# Editing a minibinder against chicken interferon type B

The target is interferon type B from Gallus gallus.

Target sequence: CNHLRHQDANFSWKSLQLLQNTAPPPPQPCPQQDVTFPFPETLLKSKDKKQAAITTLRILQHLFNMLSSPHTPKHWIDRTRHSLLNQIQHYIHHLEQCFVNQGTRSQRRGPRNAHLSINKYFRSIHNFLQHNNYSACTWDHVRLQARDCFRHVDTLIQWMKSRAPLTASSKRLNTQ

Starting binder: SPSPAELAFLSAEIEKVNPRLGGLMQKMMNVDEETDEDEEEAIERGIRQALRDYRRLAEAAAQ

Backbone model:
């Protein structure tokens, strides 16, 4: 697990770079979209490292599925997209080995409400793609959602790496 | 390094993984409060296995 810390340090930055390189803007301007996909922000307030790891793993599974779709636009760069997919899968493997597969079955599950919120969020995006016939402009809007998901994953990864004390209220007694 | 025959076999096996993963992810997106927790766990375990299969096949093909 220690030598995999380099993957932790660079995952989000590299994934954002690969996404940008995979999905340049479409060659023609896209109409402005009104549709929003509010990310379930309570997921970003994980209480422990295992919860954050399980949440991250579930988000990355959905991102892998979305980005591996046979319906991605023809103008996306396949070589870079495959590099991004490989990076996501390797990080999922890292999470499994270092955080998720440890402990009992109930310890590995994580909170059910978080799982349902993640599923609902990505179902909304999938339905949006399908209803718009997977157009290049629809994919460009979805690309922005994927970008935001990788930023949220970075927040969770930073939380998993943190050795900082608990909240200020836990720390402020300063008994030395 | 893989031979041409091994590469053809590996490519075919990778192509089988993508529809399997997509089907499992569709089931996962439809999981709700009424879905049995053991069923949800089995779907998630299948998703993880499909991703491990993808990784092994992709690494073998890249040698």
């Amino acid at each position: 697990c220690n030598h995999l810390r380099h993957q932790d340090a660079n995952f989000s930055w590299k994934s954002l770079q690969l996404l940008q390189n995979t999905a340049p803007p479409p060659p023609q301007p896209c109409p402005q979209q009104d549709v929003t996909f509010p990310f379930p922000e309570t997921l970003l307030k994980s209480k422990d490292k295992k919860q954050a790891a399980i949440t991250t793993l579930r988000i990355l599974q959905h991102l892998f599925n979305m980005l591996s779709s046979p319906h991605t636009p023809k103008h996306w760069i396949d070589r870079t997209r495959h590099s991004l997919l490989n990076q996501i899968q390797h990080y999922i493997h890292h999470l499994e080995q270092c955080f998720v597969n440890q402990g009992t079955r109930s310890q590995r599950r994580g909170p059910r409400n978080a799982h349902l919120s993640i599923n609902k969020y990505f179902r909304s995006i999938h339905n949006f793609l399908q209803h718009n016939n997977y157009s290049a402009c629809t994919w460009d809007h979805v690309r922005l959602q994927a970008r935001d998901c990788f930023r949220h994953v970075d927040t969770l990864i930073q939380w998993m790496k943190s050795r900082a004390p608990l909240t200020a209220s836990s720390k402020r007694l300063n008994t030395q | 390094s893989p031979s041409p025959a091994e590469l053809a076999f590996l490519s075919a096996e990778i192509e089988k993984v993508n529809p399997r993963l997509g089907g499992l992810m569709q089931k996962m997106m439809n999981v709700d409060e009424e879905t049995d927790e053991d069923e949800e766990e089995a779907i998630e375990r299948g998703i993880r296995q499909a991703l491990r299969d993808y990784r092994r096949l992709a690494e073998a093909a890249a040698q």

Every structure and binding outcome here is a prediction, with no measurement behind it.

## 1. D38->Y + R48->K

Consider D38->Y + R48->K. Predicted affinity is about level with the template, the best design so far and here the starting binder. Y38 rests against target R105 but gives up the salt bridges to target R105 and R109, while K48 loses the bridge to target E96. Binder E40 and E44 gain bridges to R109, which may compensate. Neither edit is kept.

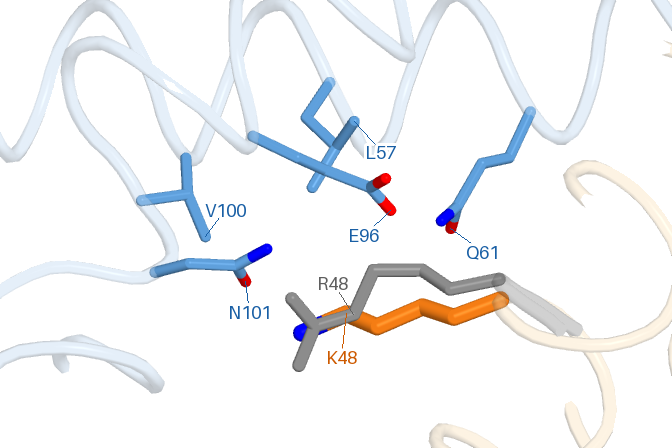
R48->K, with the old side chain gray, the new one orange, and target L57, Q61, E96, V100 and N101 blue. Only one of the repeated predictions is pictured each time, with dashes for its possible hydrogen bonds; the text goes by what most predictions agree on, which may be fewer bonds.

## 2. M25->Q + E37->Y

Computed for M25->Q + E37->Y: weaker binding, so the template stays. In helix 1, M25 lies against target Q61, H62 and N65; the more polar glutamine hydrogen-bonds to H62 but leaves Q61. In helix 2, Y37 touches target R109 and R112 without glutamate's salt bridges. Either loss could be responsible.

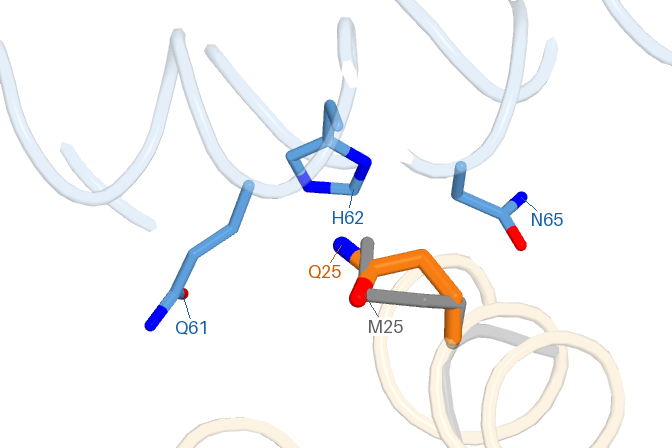
M25->Q with target Q61, H62 and N65.

## 3. G22->N + E37->Y + R48->Y

I'd call G22->N + E37->Y + R48->Y a predicted loser, and it is dropped. Position 22 only grazes target N65 either way. The tyrosines touch target R112 and L57, but the bridges from these positions to target R109, R112 and E96 vanish. Lost charge pairing may contribute.

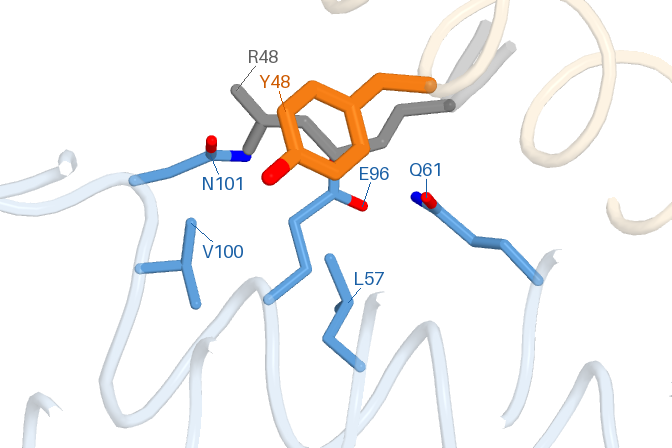
R48->Y with target L57, E96 and N101.

## 4. E13->F + T35->S

With E13->F + T35->S, modelled affinity hardly moves, and the template stands. Position 13 makes no lasting target contact with either side chain. Loop position 35 keeps its backbone hydrogen bond to target R112, which apparently does not need threonine's methyl group.

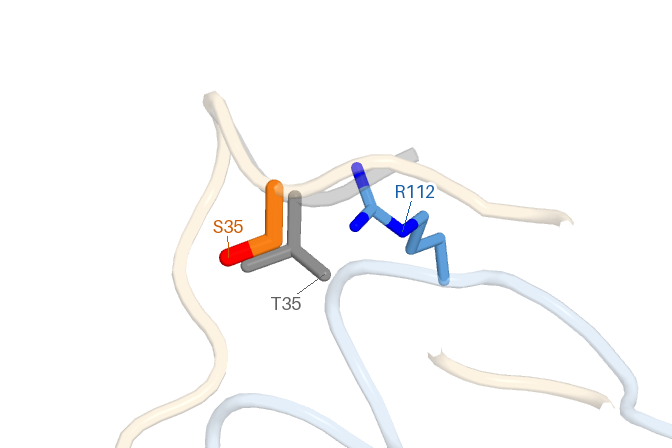
T35->S with target R112.

## 5. M29->S + R48->H

Computed for M29->S + R48->H: far weaker binding, and both are discarded. Little S29 holds the backbone hydrogen bond to target R123 but no longer reaches target H126. H48 trades the salt bridge with target E96 for a hydrogen bond. Since trial 1 tolerates losing that bridge, I suspect the missing methionine bulk, though neither edit is tested alone.

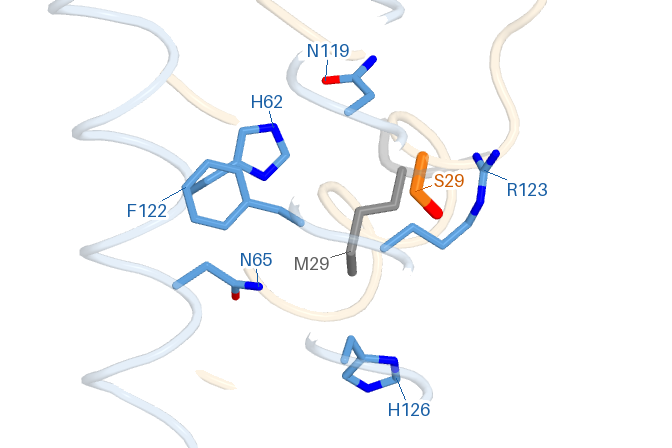
M29->S with target H62, F122, R123 and H126.

## 6. N30->D + V31->L

I'd call N30->D + V31->L neutral for predicted binding, and neither carries forward. Where helix 1 meets the loop, position 30 only brushes target R123 before and after, so the new negative charge finds no salt bridge. Leucine, like valine, merely skims target L116 and N119.

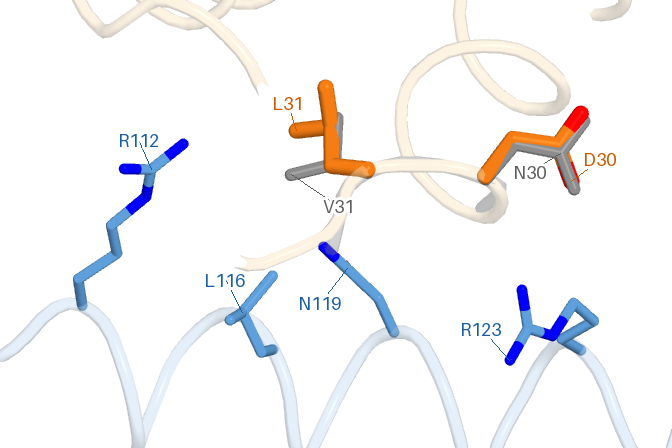
N30->D + V31->L with target R112, L116, N119 and R123.

## 7. E44->I + E59->Q

Consider E44->I + E59->Q. Expected affinity is much the same, leaving the template in place. I44 still leans on target R58, although its nonpolar side chain cannot keep the hydrogen bond to target Q61. Near the end of helix 2, Q59 loses only a faint contact with target H90.

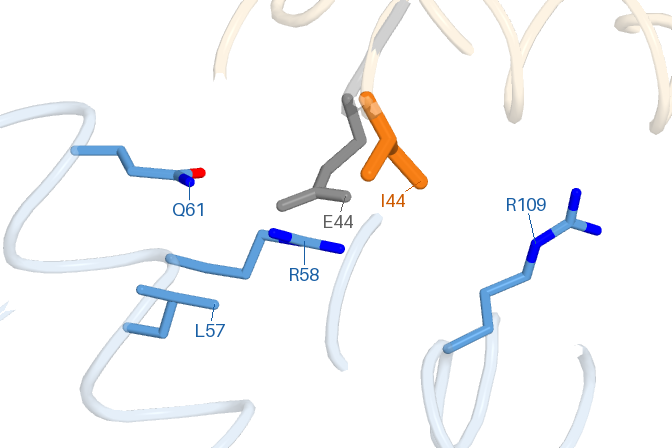
E44->I with target L57, R58, Q61 and R109.

## 8. M28->L + E37->D

Computed for M28->L + E37->D: essentially unaltered binding, so neither is adopted. Leucine preserves the packing and backbone hydrogen bond at target N119 and also meets target R58. The shorter D37 bridges to target R112 but not R109, which binder E40 picks up. Both edits conserve their chemistry, which may explain the tolerance.

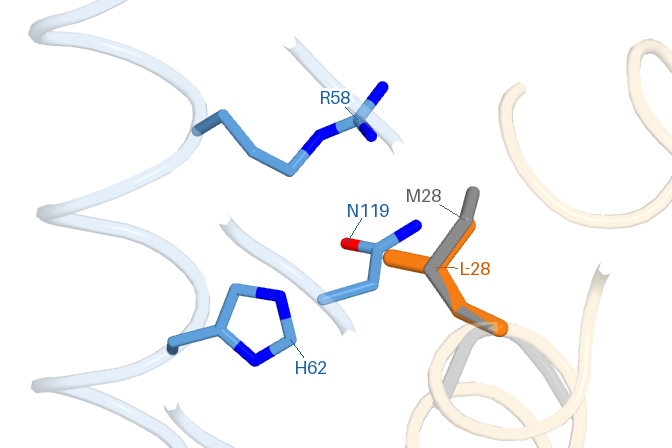
M28->L with target R58, H62 and N119.

## 9. R52->K

I'd call R52->K a draw for predicted binding, and arginine stays. Lysine retains the positive charge on helix 2, but the salt bridge to target E96 fades to a glancing contact. That bridge looks dispensable.

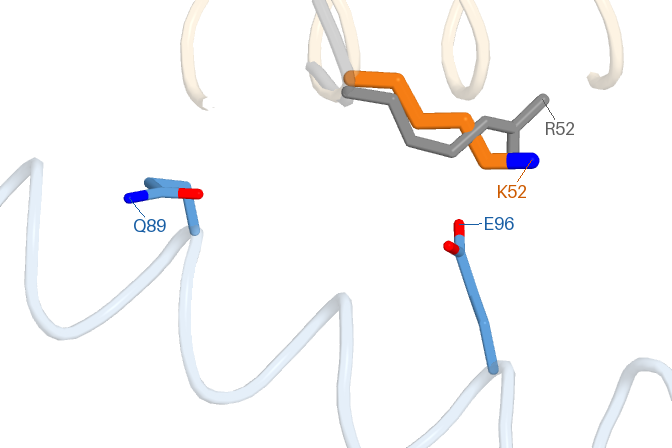
R52->K with target Q89 and E96.

## 10. S1->G

Take S1->G. Modelled affinity is about unchanged, and the edit is set aside. Neither residue settles against the target at the binder's N-terminus, so local contacts do not explain the accompanying reshuffle of salt bridges along helix 2.

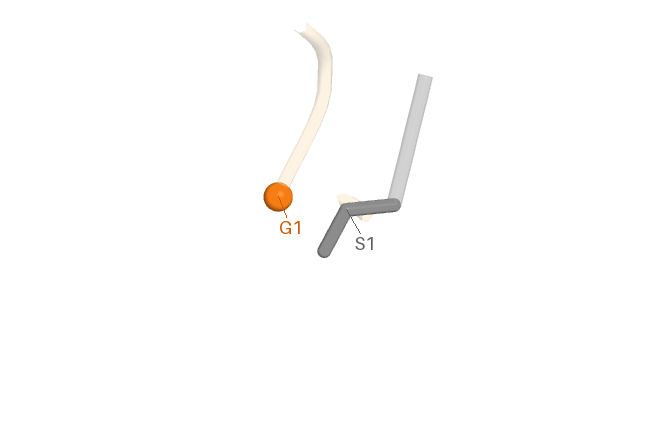
S1->G, with the old binder laid onto the new pose and no target residue near enough to draw.

## 11. G22->A

Computed for G22->A: slightly tighter binding, making this the new template. Alanine only grazes target N65, as glycine does, so contacts do not explain the gain. Alanine generally favors helices more than glycine and might steady helix 1 a little in this sequence.

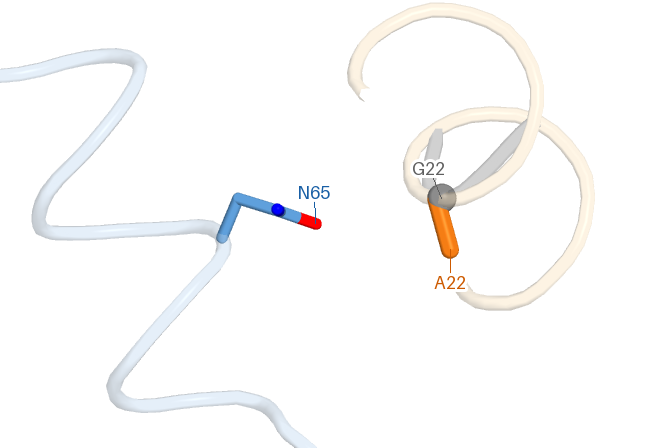
G22->A with target N65.

## 12. N18->F + E39->V

I'd call N18->F + E39->V a predicted winner, and both join the template. N18 has no stable target partner, whereas F18 lays its ring against target F64 and S68. Position 39 stays off the interface. Extending the hydrophobic cluster around F64 is a plausible cause, although the edits arrive together.

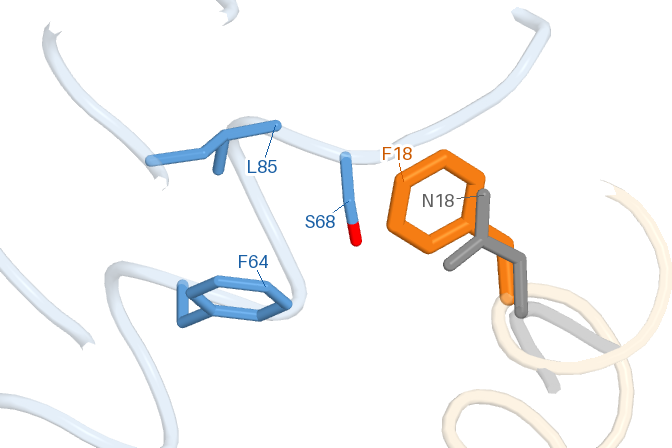
N18->F with target F64, S68 and L85.

## 13. S11->A + P19->A + V31->A

Consider S11->A + P19->A + V31->A. Predicted affinity rises slightly, and all are carried forward. Positions 11 and 19 have no lasting target contacts before or after, and A31 loosens valine's contact with target L116. Replacing serine and proline may favor helix 1, but no single edit can take the credit.

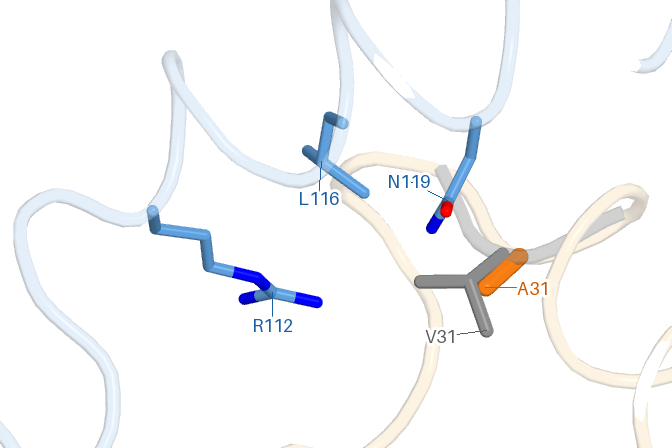
V31->A with target R112, L116 and N119.

## 14. F18->R + E37->D + D38->A

Computed for F18->R + E37->D + D38->A: similar binding, so the template holds. R18 leaves target F64 and L85, lying along S68 and P70 instead. D37 keeps bridges to target R109 and R112, while positions 37 and 38 both lose theirs to R105. A ring at 18 therefore seems optional; a long side chain reaching the target may suffice.

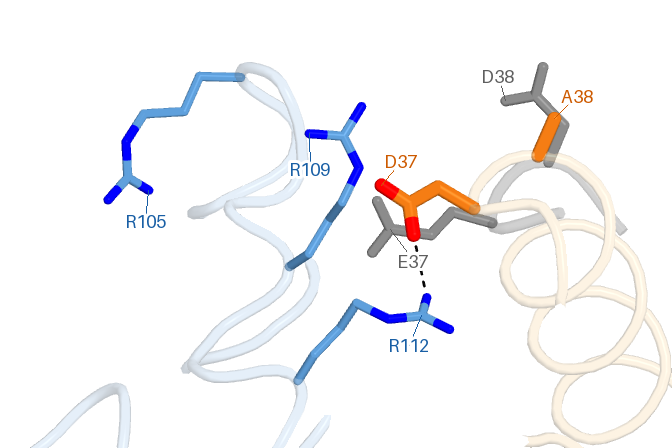
E37->D + D38->A with target R105, R109 and R112.

## 15. A22->Q + E37->Q + D38->E

I'd call A22->Q + E37->Q + D38->E neutral for modelled binding, and none is kept. Q22 gains a hydrogen bond to the backbone of target S68. Q37 exchanges its salt bridges for a hydrogen bond to target Q107, and E38 loses hold of target R105. The new bonds may offset the lost charge pairs.

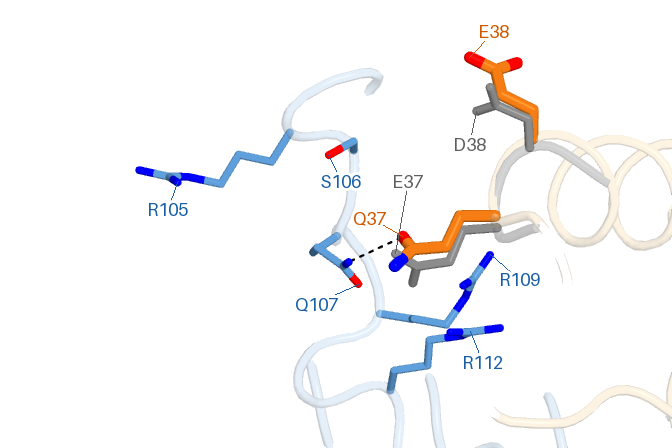
E37->Q + D38->E with target R105, Q107, R109 and R112.

## 16. A11->S + A22->G + A42->E

With A11->S + A22->G + A42->E, expected affinity stays about level, and the template is unchanged. Positions 11 and 42 remain clear of steady target contact, and position 22 still just brushes target N65. Glycine returns without evident cost in this combination, suggesting that alanine's advantage is small or depends on context.

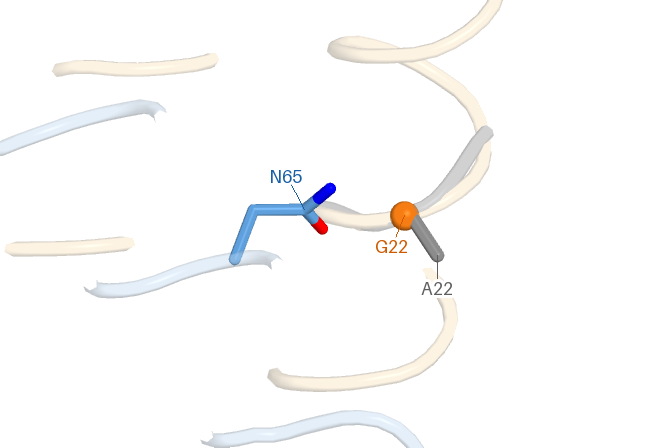
A22->G with target N65.

## The resulting design and what the target wants

The best design comes from trial 13 and carries S11->A + N18->F + P19->A + G22->A + V31->A + E39->V. It is predicted to bind far better than the start, with a confidently modelled interface.

Final binder: SPSPAELAFLAAEIEKVFARLAGLMQKMMNADEETDEDVEEAIERGIRQALRDYRRLAEAAAQ

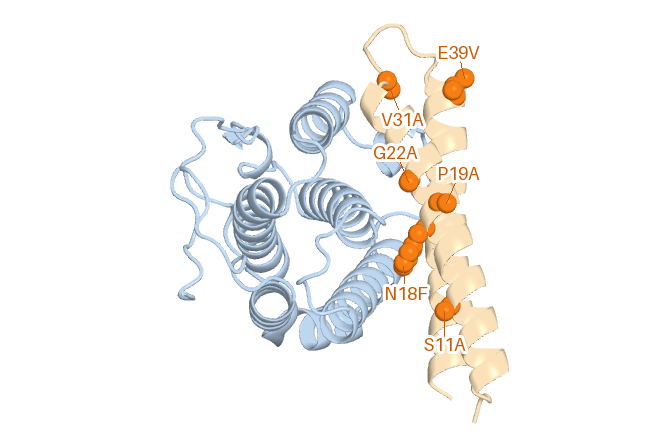
The final complex, with the target pale blue, the binder pale orange and side chains that differ from the start as orange spheres.

The predictions favor substantial, mostly hydrophobic side chains around target F64, supplied by binder F18, L21, L51 and Y54. Further along helix 1, M25 covers target Q61, H62 and N65, methionine or leucine at 28 meets target N119, and M29 fits against target H62, F122, R123 and H126. Binder R55 adds hydrogen bonds to target Q89 and H90.

The favored design also presents acidic E37, D38, E40, E41 and E44 to target R58, R105, R108, R109 and R112, with backbone hydrogen bonds from loop residues D32 and T35 to R112. Individual salt bridges appear replaceable, and alanines in helix 1 may help modestly.

The predictions argue most strongly against serine at 29 paired with histidine at 48. They also disfavor both combinations containing tyrosine at 37, including the one with glutamine at 25. The safer predicted choice is to keep long nonpolar side chains at 25 and 29 and a broadly acidic start to helix 2.